Biochemist: The target is UPF0235 protein CAK95_08655 from Alphaproteobacteria: MNATGQRPWTVTPSGLVVTIRLTPKGGRDAVDGIATLSDGRVVLKMRVRAAPTDGEANAALMAFLAKTLDVARRAMTLAAGETARIKRIEIDGDGAALAARLEQLVR

The starting antibody Fv, numbered sequentially along each chain, is: VH: QVQLQESGAGLVKPSETLSLTCGVAGGSISNYYWSWIRQPPGKGLEWIGEIDGSGKTNYNPSLKSRVTISVDTSKSQFSLKLSSVTAADTAVYYCARLSGEDFPGTALAYWGQGTLVTVSS VL: DIQMTQSPSILSASVGDRVTITCRASQSIDESVAWYQQKPGKAPTLVIYDASLLHSGVPSRFSGTESGTEFTLTISSLQPDDFATYYCQQDYGYPETFGQGTKLEIK

Folding the sequences together gives this model.
């Protein structure tokens, strides 16, 4: 939670959208908490072991997030940031339940 | 606390192969990324390449045809070979480790002391 | 390759001064910048990672900021121990690249 209580995720009619800052080559796959970027954007910081080559880091992120949220990989779409550290991920499903799981991860 | 130390010959003849080893103490090799960086005397830093614990490498394209980086997990070492050297390869060579699990980020958190390699007849 | 253009090359200053060193990336790199301090005959040491995060044990007079593709290292009140050469580095993409360096000298 940032200083204003803002979350990097929003419940949508079809599920949830989350903004993630991904750190590749991070030694392990992990959720590192919520941060506010210098431009004011609120992000969920995550790390993966994989290097940022040939889509490996993106694939590792999607697998880790799907496992962590207990959702199918096919329910998740990388909506923006394919070649950037900051990514927007759309997740189909029960948005309130997904948000609750994300709250537990950052506590 | 992880400690890194470079070793190898400090003098290499032109056209021969520069060979260095980085010994790693106080930590595991297998979960991290390990890098070689060089610095010609009085000049800036140049990233040579990196290797992970499984042996997967990424090389600076400017050096790729001449560079081999390898890891020996049983000896807690990784190494650099740079073939066909010229005077332009004279530099201080550093080994380093990315931050990895210690804190979020991919910066070069731990460095060896460096070793000067001179390419001269 | 991502170019990191660092300025100035040499900076003369006195103890107590506020100094800034600037590094500009040739493309967007999502705060993937580190700053290193190097004293003569020694290896570089990490000062700042992820553009603005202070490495453990680094004095709080050091700070980093980011605006677009411009990254700044600031020392708020220069101490004798701070005279050194400083390098920025992008760790966003391969090959990783460094700025040319800034030698911070006693005036």
């Amino acid at each position: 939670m940032n200083a204003t209580g803002q979350r990097p995720w929003t419940v949508t009619p079809s599920g949830l959208v989350v903004t993630i800052r991904l750190t590749p080559k991070g030694g392990r796959d992990a959720v590192d908490g919520i941060a506010t970027l210098s431009d004011g954007r609120v992000v969920l910081k995550m790390r993966v072991r994989a290097a940022p080559t040939d889509g490996e880091a993106n694939a590792a992120l999607m697998a880790f997030l799907a496992k962590t949220l207990d959702v199918a990989r096919r329910a998740m779409t990388l909506a923006a940031g394919e070649t950037a550290r900051i990514k927007r991920i759309e997740i189909d499903g029960d948005g309130a339940a997904l948000a609750a799981r994300l709250e537990q991860l950052v506590r | 606390q992880v400690q890194l130390q470079e070793s190898g010959a400090g003098l290499v003849k032109p056209s021969e192969t520069l060979s260095l080893t980085c010994g790693v103490a106080g930590g595991s090799i297998s979960n991290y990324y390990w890098s070689w960086i060089r610095q010609p005397p009085g000049k800036g830093l140049e990233w040579i390449g990196e290797i992970d614990g499984s042996g997967k490498t990424n090389y600076n394209p400017s050096l790729k045809s001449r560079v081999t980086i390898s890891v020996d997990t049983s000896k807690s070492q990784f190494s650099l070979k740079l073939s066909s050297v010229t005077a332009a390869d004279t530099a201080v060579y550093y080994c380093a480790r990315l931050s990895g699990e210690d804190f979020p980020g991919t910066a070069l958190a731990y460095w060896g002391q460096g070793t000067l390699v001179t390419v001269s007849s | 390759d991502i170019q990191m253009t660092q300025s100035p090359s040499i900076l003369s200053a006195s103890v107590g001064d506020r100094v800034t060193i600037t590094c500009r990336a040739s493309q967007s790199i999502d705060e993937s910048v580190a700053w290193y301090q190097q004293k003569p005959g020694k290896a570089p040491t990490l000062v700042i990672y992820d553009a603005s995060l202070l490495h453990s044990g680094v004095p709080s007079r050091f700070s980093g900021t980011e605006s677009g593709t411009e990254f700044t290292l600031t020392i708020s009140s220069l101490q004798p121990d701070d005279f050194a050469t400083y390098y920025c580095q992008q760790d966003y993409g391969y090959p990783e690249t460094f700025g040319q360096g800034t030698k911070l000298e006693i005036k």

Structural biologist: All the structures and outcomes here are computed predictions, untested by experiment.

Biochemist: Does changing heavy-chain Asn31 to Gln, Tyr33 to Leu and Glu101 to Trp strengthen or weaken the complex?

Structural biologist: It is predicted to weaken it greatly, so the starting design stays. There, Asn31 hydrogen-bonds to target Arg49, Tyr33 rests against target Lys25 and Ala51, and Glu101 lies against target Gly27 and Arg28. The mutant cannot be placed reliably, so its contacts are unknown and no single change takes the blame.

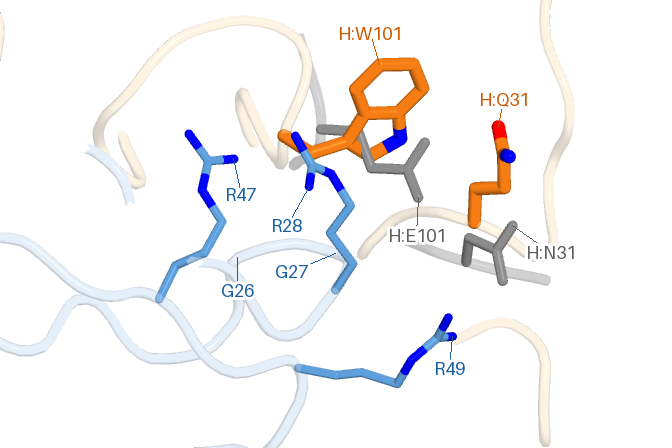
Heavy-chain Glu101 to Trp and Asn31 to Gln near target Gly27, Arg28 and Arg49, with old side chains gray, new ones orange and target residues blue. These views use one predicted model apiece and draw its polar contacts as dashes; a bond that most other predictions lack is treated as absent in the text.

Biochemist: Is the mutant with heavy-chain Thr106 to Pro and light-chain Ser32 to Asp and Tyr92 to Thr a stronger binder?

Structural biologist: No, it is modelled as weaker. Pro106 touches target Thr23 instead of Lys25. Asp32 gains salt bridges to target Arg21 and Arg85, but Thr92 loses tyrosine's packing against target Ala84 and Arg85 and its bond to the Thr83 backbone. The new charge pairs may not repay those losses.

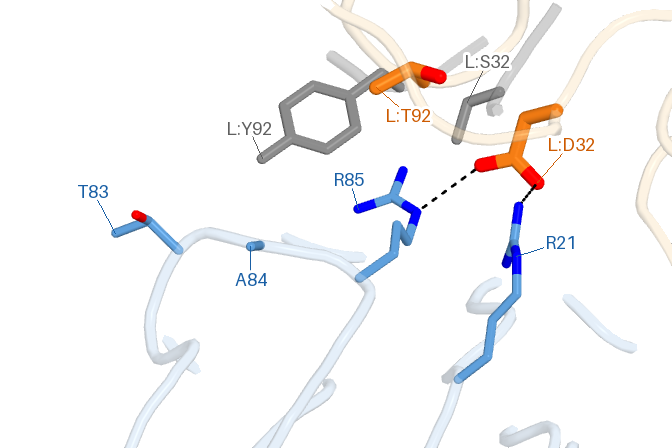
Light-chain Tyr92 to Thr and Ser32 to Asp, with target Arg21, Thr83, Ala84 and Arg85.

Biochemist: Does heavy-chain Gly100 to Ala favour or disfavour binding?

Structural biologist: It disfavours predicted binding. This CDR-H3 residue keeps its backbone hydrogen bond to target Arg47, but neighbouring Glu101 loses contact with target Gly27 and Arg28. The loop may need glycine's small size or flexibility.

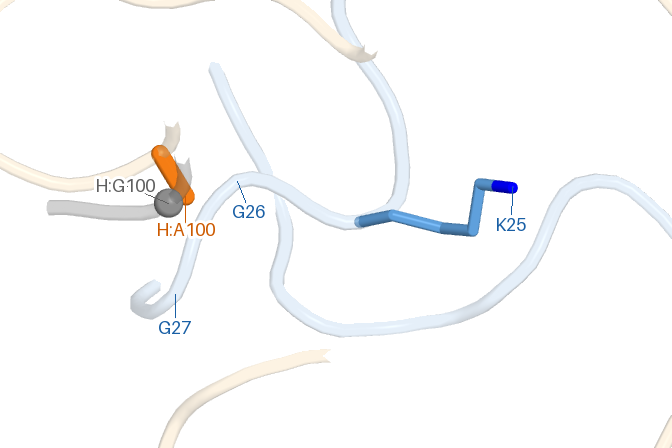
Heavy-chain Gly100 to Ala beside target Lys25, Gly26 and Gly27.

Biochemist: For tighter binding, is it worth making heavy-chain Pro104 to Ala with light-chain Glu31 to Asp and Tyr92 to Lys?

Structural biologist: Probably not; computed binding is about the same, so the starting design remains the current lead. Asp31 trades contacts with target Leu37 and Ser38 for a salt bridge to Arg21. Ala104 lets go of target Asp32, and Lys92 keeps only the bond to target Thr83's backbone. Gains and losses may cancel.

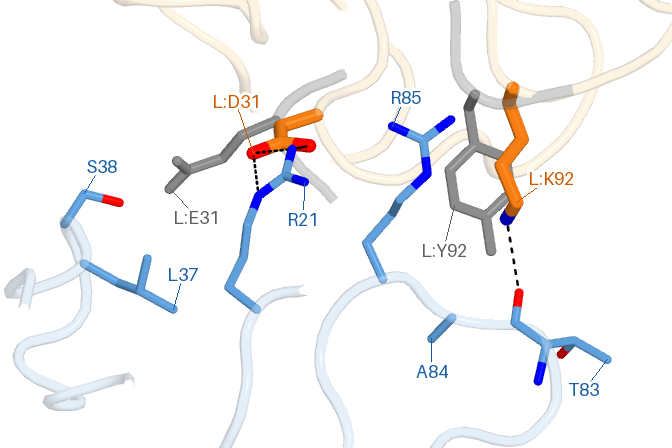
Light-chain Tyr92 to Lys and Glu31 to Asp, with target Arg21, Ser38, Thr83 and Arg85.

Biochemist: Would heavy-chain Ser54 to Asp and Leu98 to Asn, with light-chain Glu31 to Asp, leave binding unaffected?

Structural biologist: No, binding is expected to rise, and this becomes the current lead. Asp54 pairs with target Arg49, where serine had no lasting contact. Asn98 hydrogen-bonds to the backbone of target Lys25, a residue leucine only leaned against, and Asp31 again pairs with target Arg21. Acids plausibly suit this basic surface, though the changes share the credit.

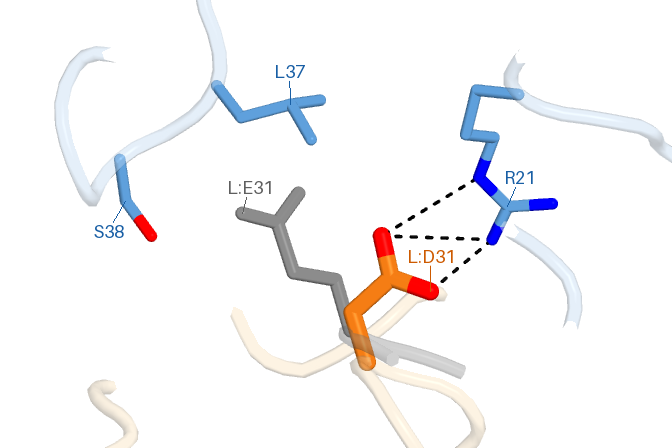
Light-chain Glu31 to Asp among target Arg21, Leu37 and Ser38.

Biochemist: Does reverting heavy-chain Asp54 to Ser and Asn98 to Leu, while changing light-chain Ser32 to Asp, strengthen or weaken the complex?

Structural biologist: It weakens the modelled complex. Asp32 bridges to target Arg21 and Arg85, whereas serine only grazed Arg85, but the target Arg49 salt bridge and Lys25 backbone bond disappear. That suggests the placement of an acid matters, since net charge is unchanged.

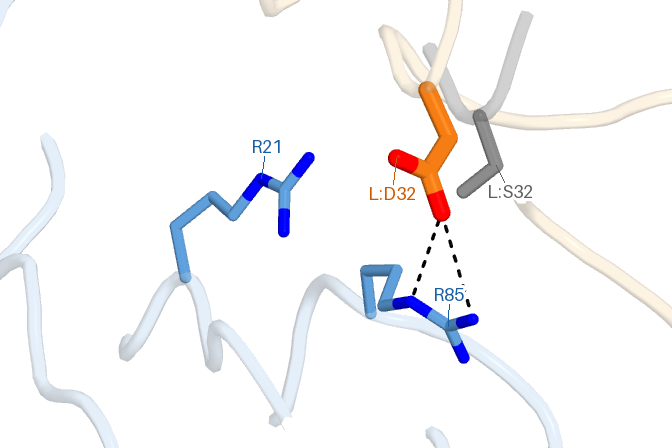
Light-chain Ser32 to Asp with target Arg21 and Arg85.

Biochemist: Do heavy-chain Asn58 to Ser and Asn98 to Ile, plus light-chain Asp50 to Arg, give a stronger binder?

Structural biologist: No, a far weaker one is predicted, with no dependable binding geometry. In the current lead, Asn58 only brushes target Thr53, Asn98 bonds to target Lys25's backbone, and Asp50 pairs with target Arg21. Arginine there could repel that partner, and isoleucine's side chain cannot hydrogen-bond, but neither effect is isolated.

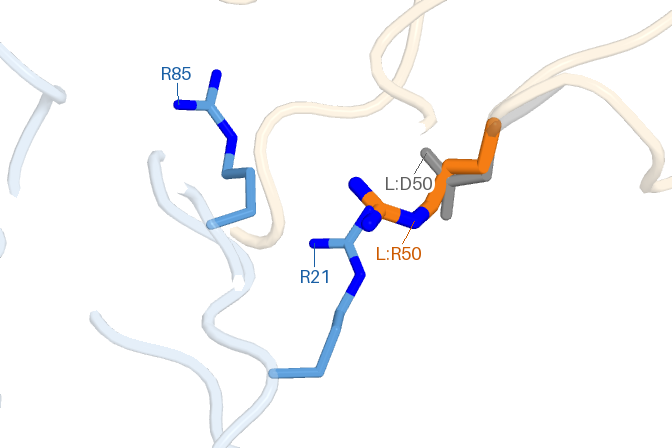
Light-chain Asp50 to Arg, laid onto the earlier design's pose, with target Arg21 and Arg85.

Biochemist: Tell me whether heavy-chain Thr106 to Met favours binding.

Structural biologist: It disfavours it in the prediction. Both side chains sit against target Pro24 and Lys25, so the contacts don't explain the drop.

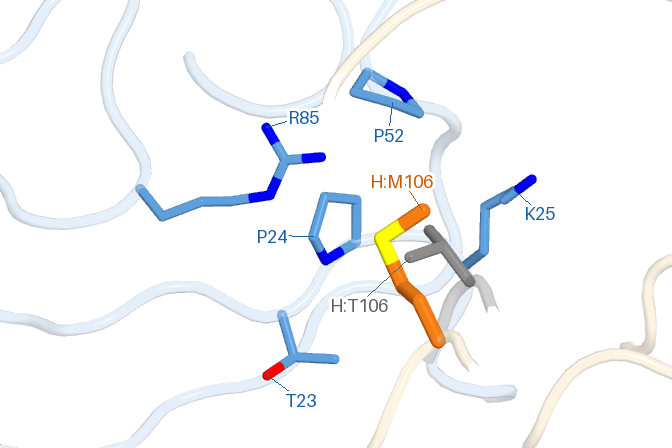
Heavy-chain Thr106 to Met near target Thr23, Pro24 and Lys25.

Biochemist: Is a mutant with heavy-chain Asp52 to Leu and Asn98 to Asp, plus light-chain Asp31 to Ser, worth synthesizing?

Structural biologist: No, it is expected to bind worse. Leu52 makes fuller contact with target Arg49, and Asp98 swaps the bond to target Lys25's backbone for a salt bridge to its side chain. Ser31 gives up the salt bridge to target Arg21. Since that lysine already has acidic partners, another may add too little to compensate.

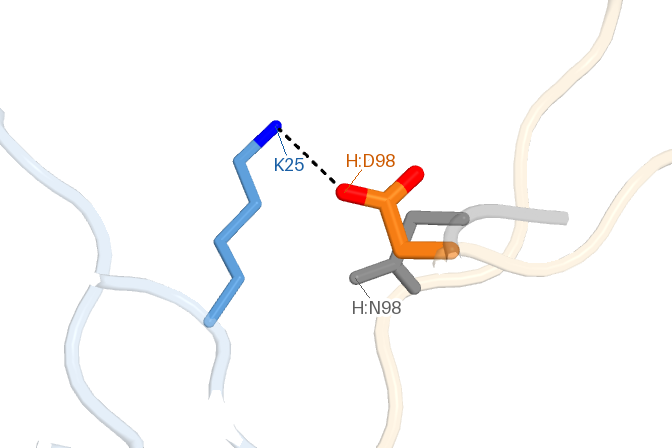
Heavy-chain Asn98 to Asp beside target Lys25.

Biochemist: Is it true that heavy-chain Pro104 to Gln, with light-chain Asp30 to Val and Tyr94 to Ser, would leave binding unaffected?

Structural biologist: No, predicted binding drops sharply, and the mutant's position on the target is uncertain. In the current lead, Pro104 touches target Thr23, Gly26 and Arg47, Asp30 bonds to target Arg85's backbone, and Tyr94 bonds to target Lys25 while covering Pro52 and Thr53. Valine lacks a polar group and serine lacks tyrosine's reach, so either could contribute.

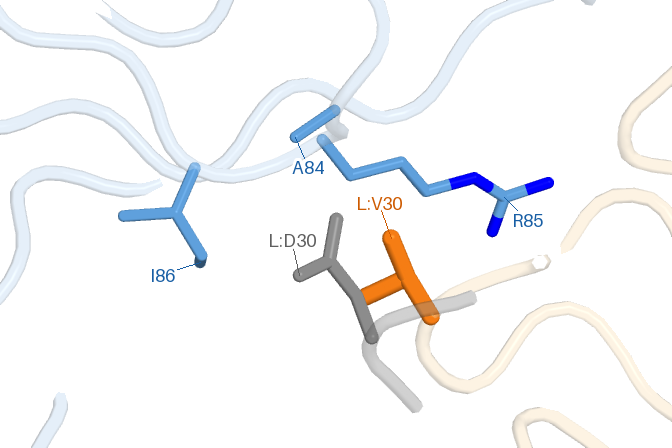
Light-chain Asp30 to Val with target Ala84, Arg85 and Ile86.

Biochemist: Does light-chain Asp30 to Leu alone strengthen or weaken the complex?

Structural biologist: It weakens the computed complex severely, leaving no trustworthy arrangement. Here the loss traces to one CDR-L1 position. Leucine has a similar shape to aspartate, so the missing ingredient is probably the charge or the hydrogen bond to target Arg85's backbone.

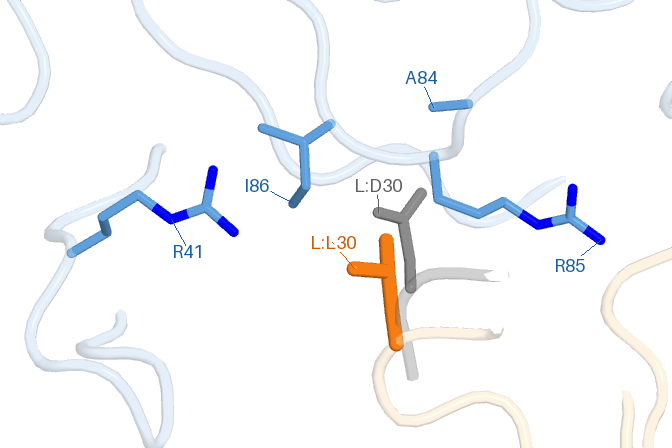
Light-chain Asp30 to Leu near target Arg41, Ala84, Arg85 and Ile86.

Biochemist: Is the mutant with heavy-chain Tyr32 to Gln and Phe103 to Pro, plus light-chain Tyr92 to Lys, a stronger binder?

Structural biologist: Yes, it is predicted to be stronger and becomes the current lead. Gln32 newly skims target Gly27, while position 103 has no stable contact either way. Lys92 keeps the bond to target Thr83's backbone but sheds packing and puts a positive charge near Arg85. The benefit may be indirect: heavy-chain Tyr33 gains a bond to target Arg49's backbone, and heavy-chain Glu101 engages target Gly27 and Arg47.

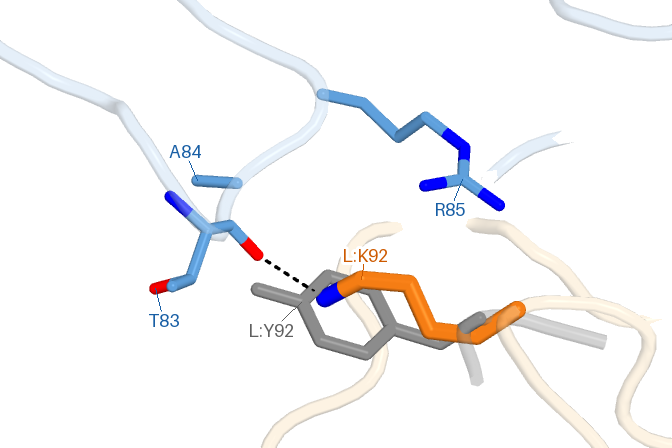
Light-chain Tyr92 to Lys beside target Thr83, Ala84 and Arg85.

Biochemist: Do heavy-chain Asn58 to Ser and Gly100 to Gln, with light-chain Asp30 to Tyr, favour or disfavour binding?

Structural biologist: They strongly disfavour modelled binding. Position 58 has no steady partner before or after. Gln100 engages target Gly27 and Arg47, which glycine only grazed, but heavy-chain Glu101 loses those contacts. Tyr30 still touches target Ala84 but lacks the bond to Arg85's backbone. This fits the earlier single changes at positions 100 and 30.

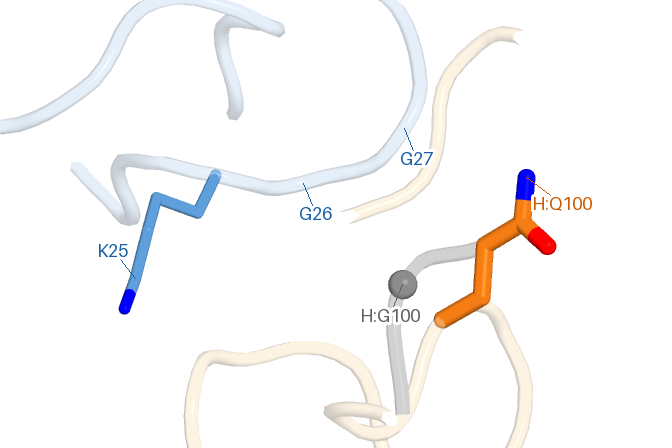
Heavy-chain Gly100 to Gln with target Lys25, Gly26 and Gly27.

Biochemist: Are heavy-chain Tyr33 to Asn, Asp54 to Tyr and Gly105 to His worth making together?

Structural biologist: No, expected binding is weaker. Asn33 still touches target Lys25 but loses the bonds to the Arg49 and Ala51 backbones. Tyr54 replaces the salt bridge to target Arg49 with packing, and His105 brushes only Thr23 of the target loop that glycine skirted. The lost polar contacts are a plausible cause.

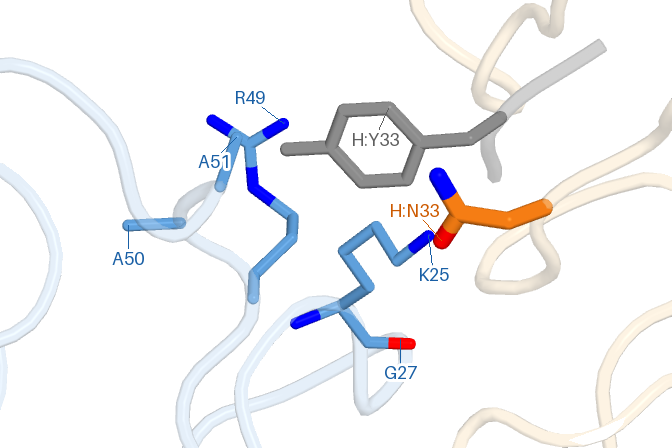
Heavy-chain Tyr33 to Asn near target Lys25, Arg49 and Ala51.

Biochemist: Would heavy-chain Ala109 to Leu leave binding unaffected?

Structural biologist: No, predicted binding rises, and the change is kept. Neither residue makes lasting contact with the target, so contacts don't explain it. Leucine might steady the base of CDR-H3, but that is conjecture.

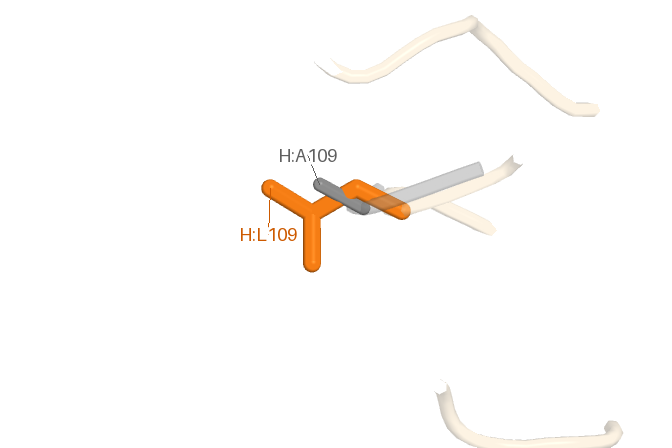
Heavy-chain Ala109 to Leu, with no target residue close enough to draw.

Biochemist: Which design is best overall?

Structural biologist: The one combining heavy-chain Gln32, Asp54, Asn98, Pro103 and Leu109 with light-chain Asp31 and Lys92. It is predicted to bind far better than the start, with a confidently modelled interface: VH: QVQLQESGAGLVKPSETLSLTCGVAGGSISNQYWSWIRQPPGKGLEWIGEIDGDGKTNYNPSLKSRVTISVDTSKSQFSLKLSSVTAADTAVYYCARNSGEDPPGTALLYWGQGTLVTVSS VL: DIQMTQSPSILSASVGDRVTITCRASQSIDDSVAWYQQKPGKAPTLVIYDASLLHSGVPSRFSGTESGTEFTLTISSLQPDDFATYYCQQDKGYPETFGQGTKLEIK

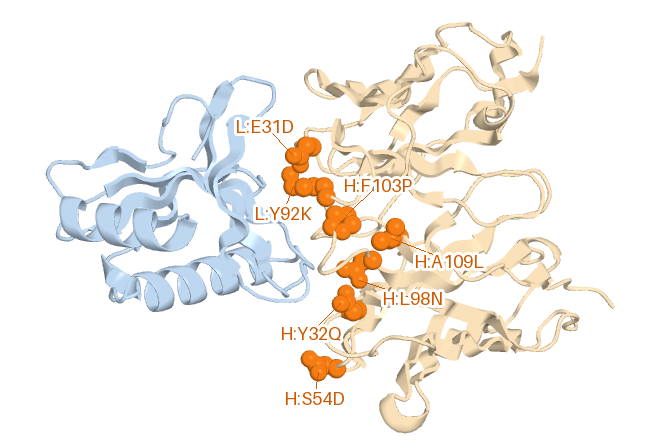
The final complex, with the target pale blue, the binder pale orange and side chains that differ from the start as orange spheres.

Biochemist: What does this target want from a binder?

Structural biologist: The predictions favour well-placed acids and hydrogen bonds around its basic residues. Target Lys25 pairs with heavy-chain Glu50 and light-chain Glu96, surrounded by heavy-chain Tyr33, Asn98 and Thr106 and light-chain Tyr94. Target Arg21 takes light-chain Asp31 and Asp50, target Arg49 takes heavy-chain Asn31 and Asp54, and target Arg28 takes heavy-chain Glu101. Target Arg85 is held by light-chain Asp30, Ser32 and Asp91.

The clearest preferences come from single changes: aspartate over a hydrophobic residue at light-chain 30, and in the heavy chain, glycine at 100, threonine over methionine at 106 and leucine over alanine at 109. Combined changes argue less firmly against shrinking heavy-chain Tyr33 or light-chain Tyr94, reversing the charge of light-chain Asp50, or giving up established contacts for new salt bridges.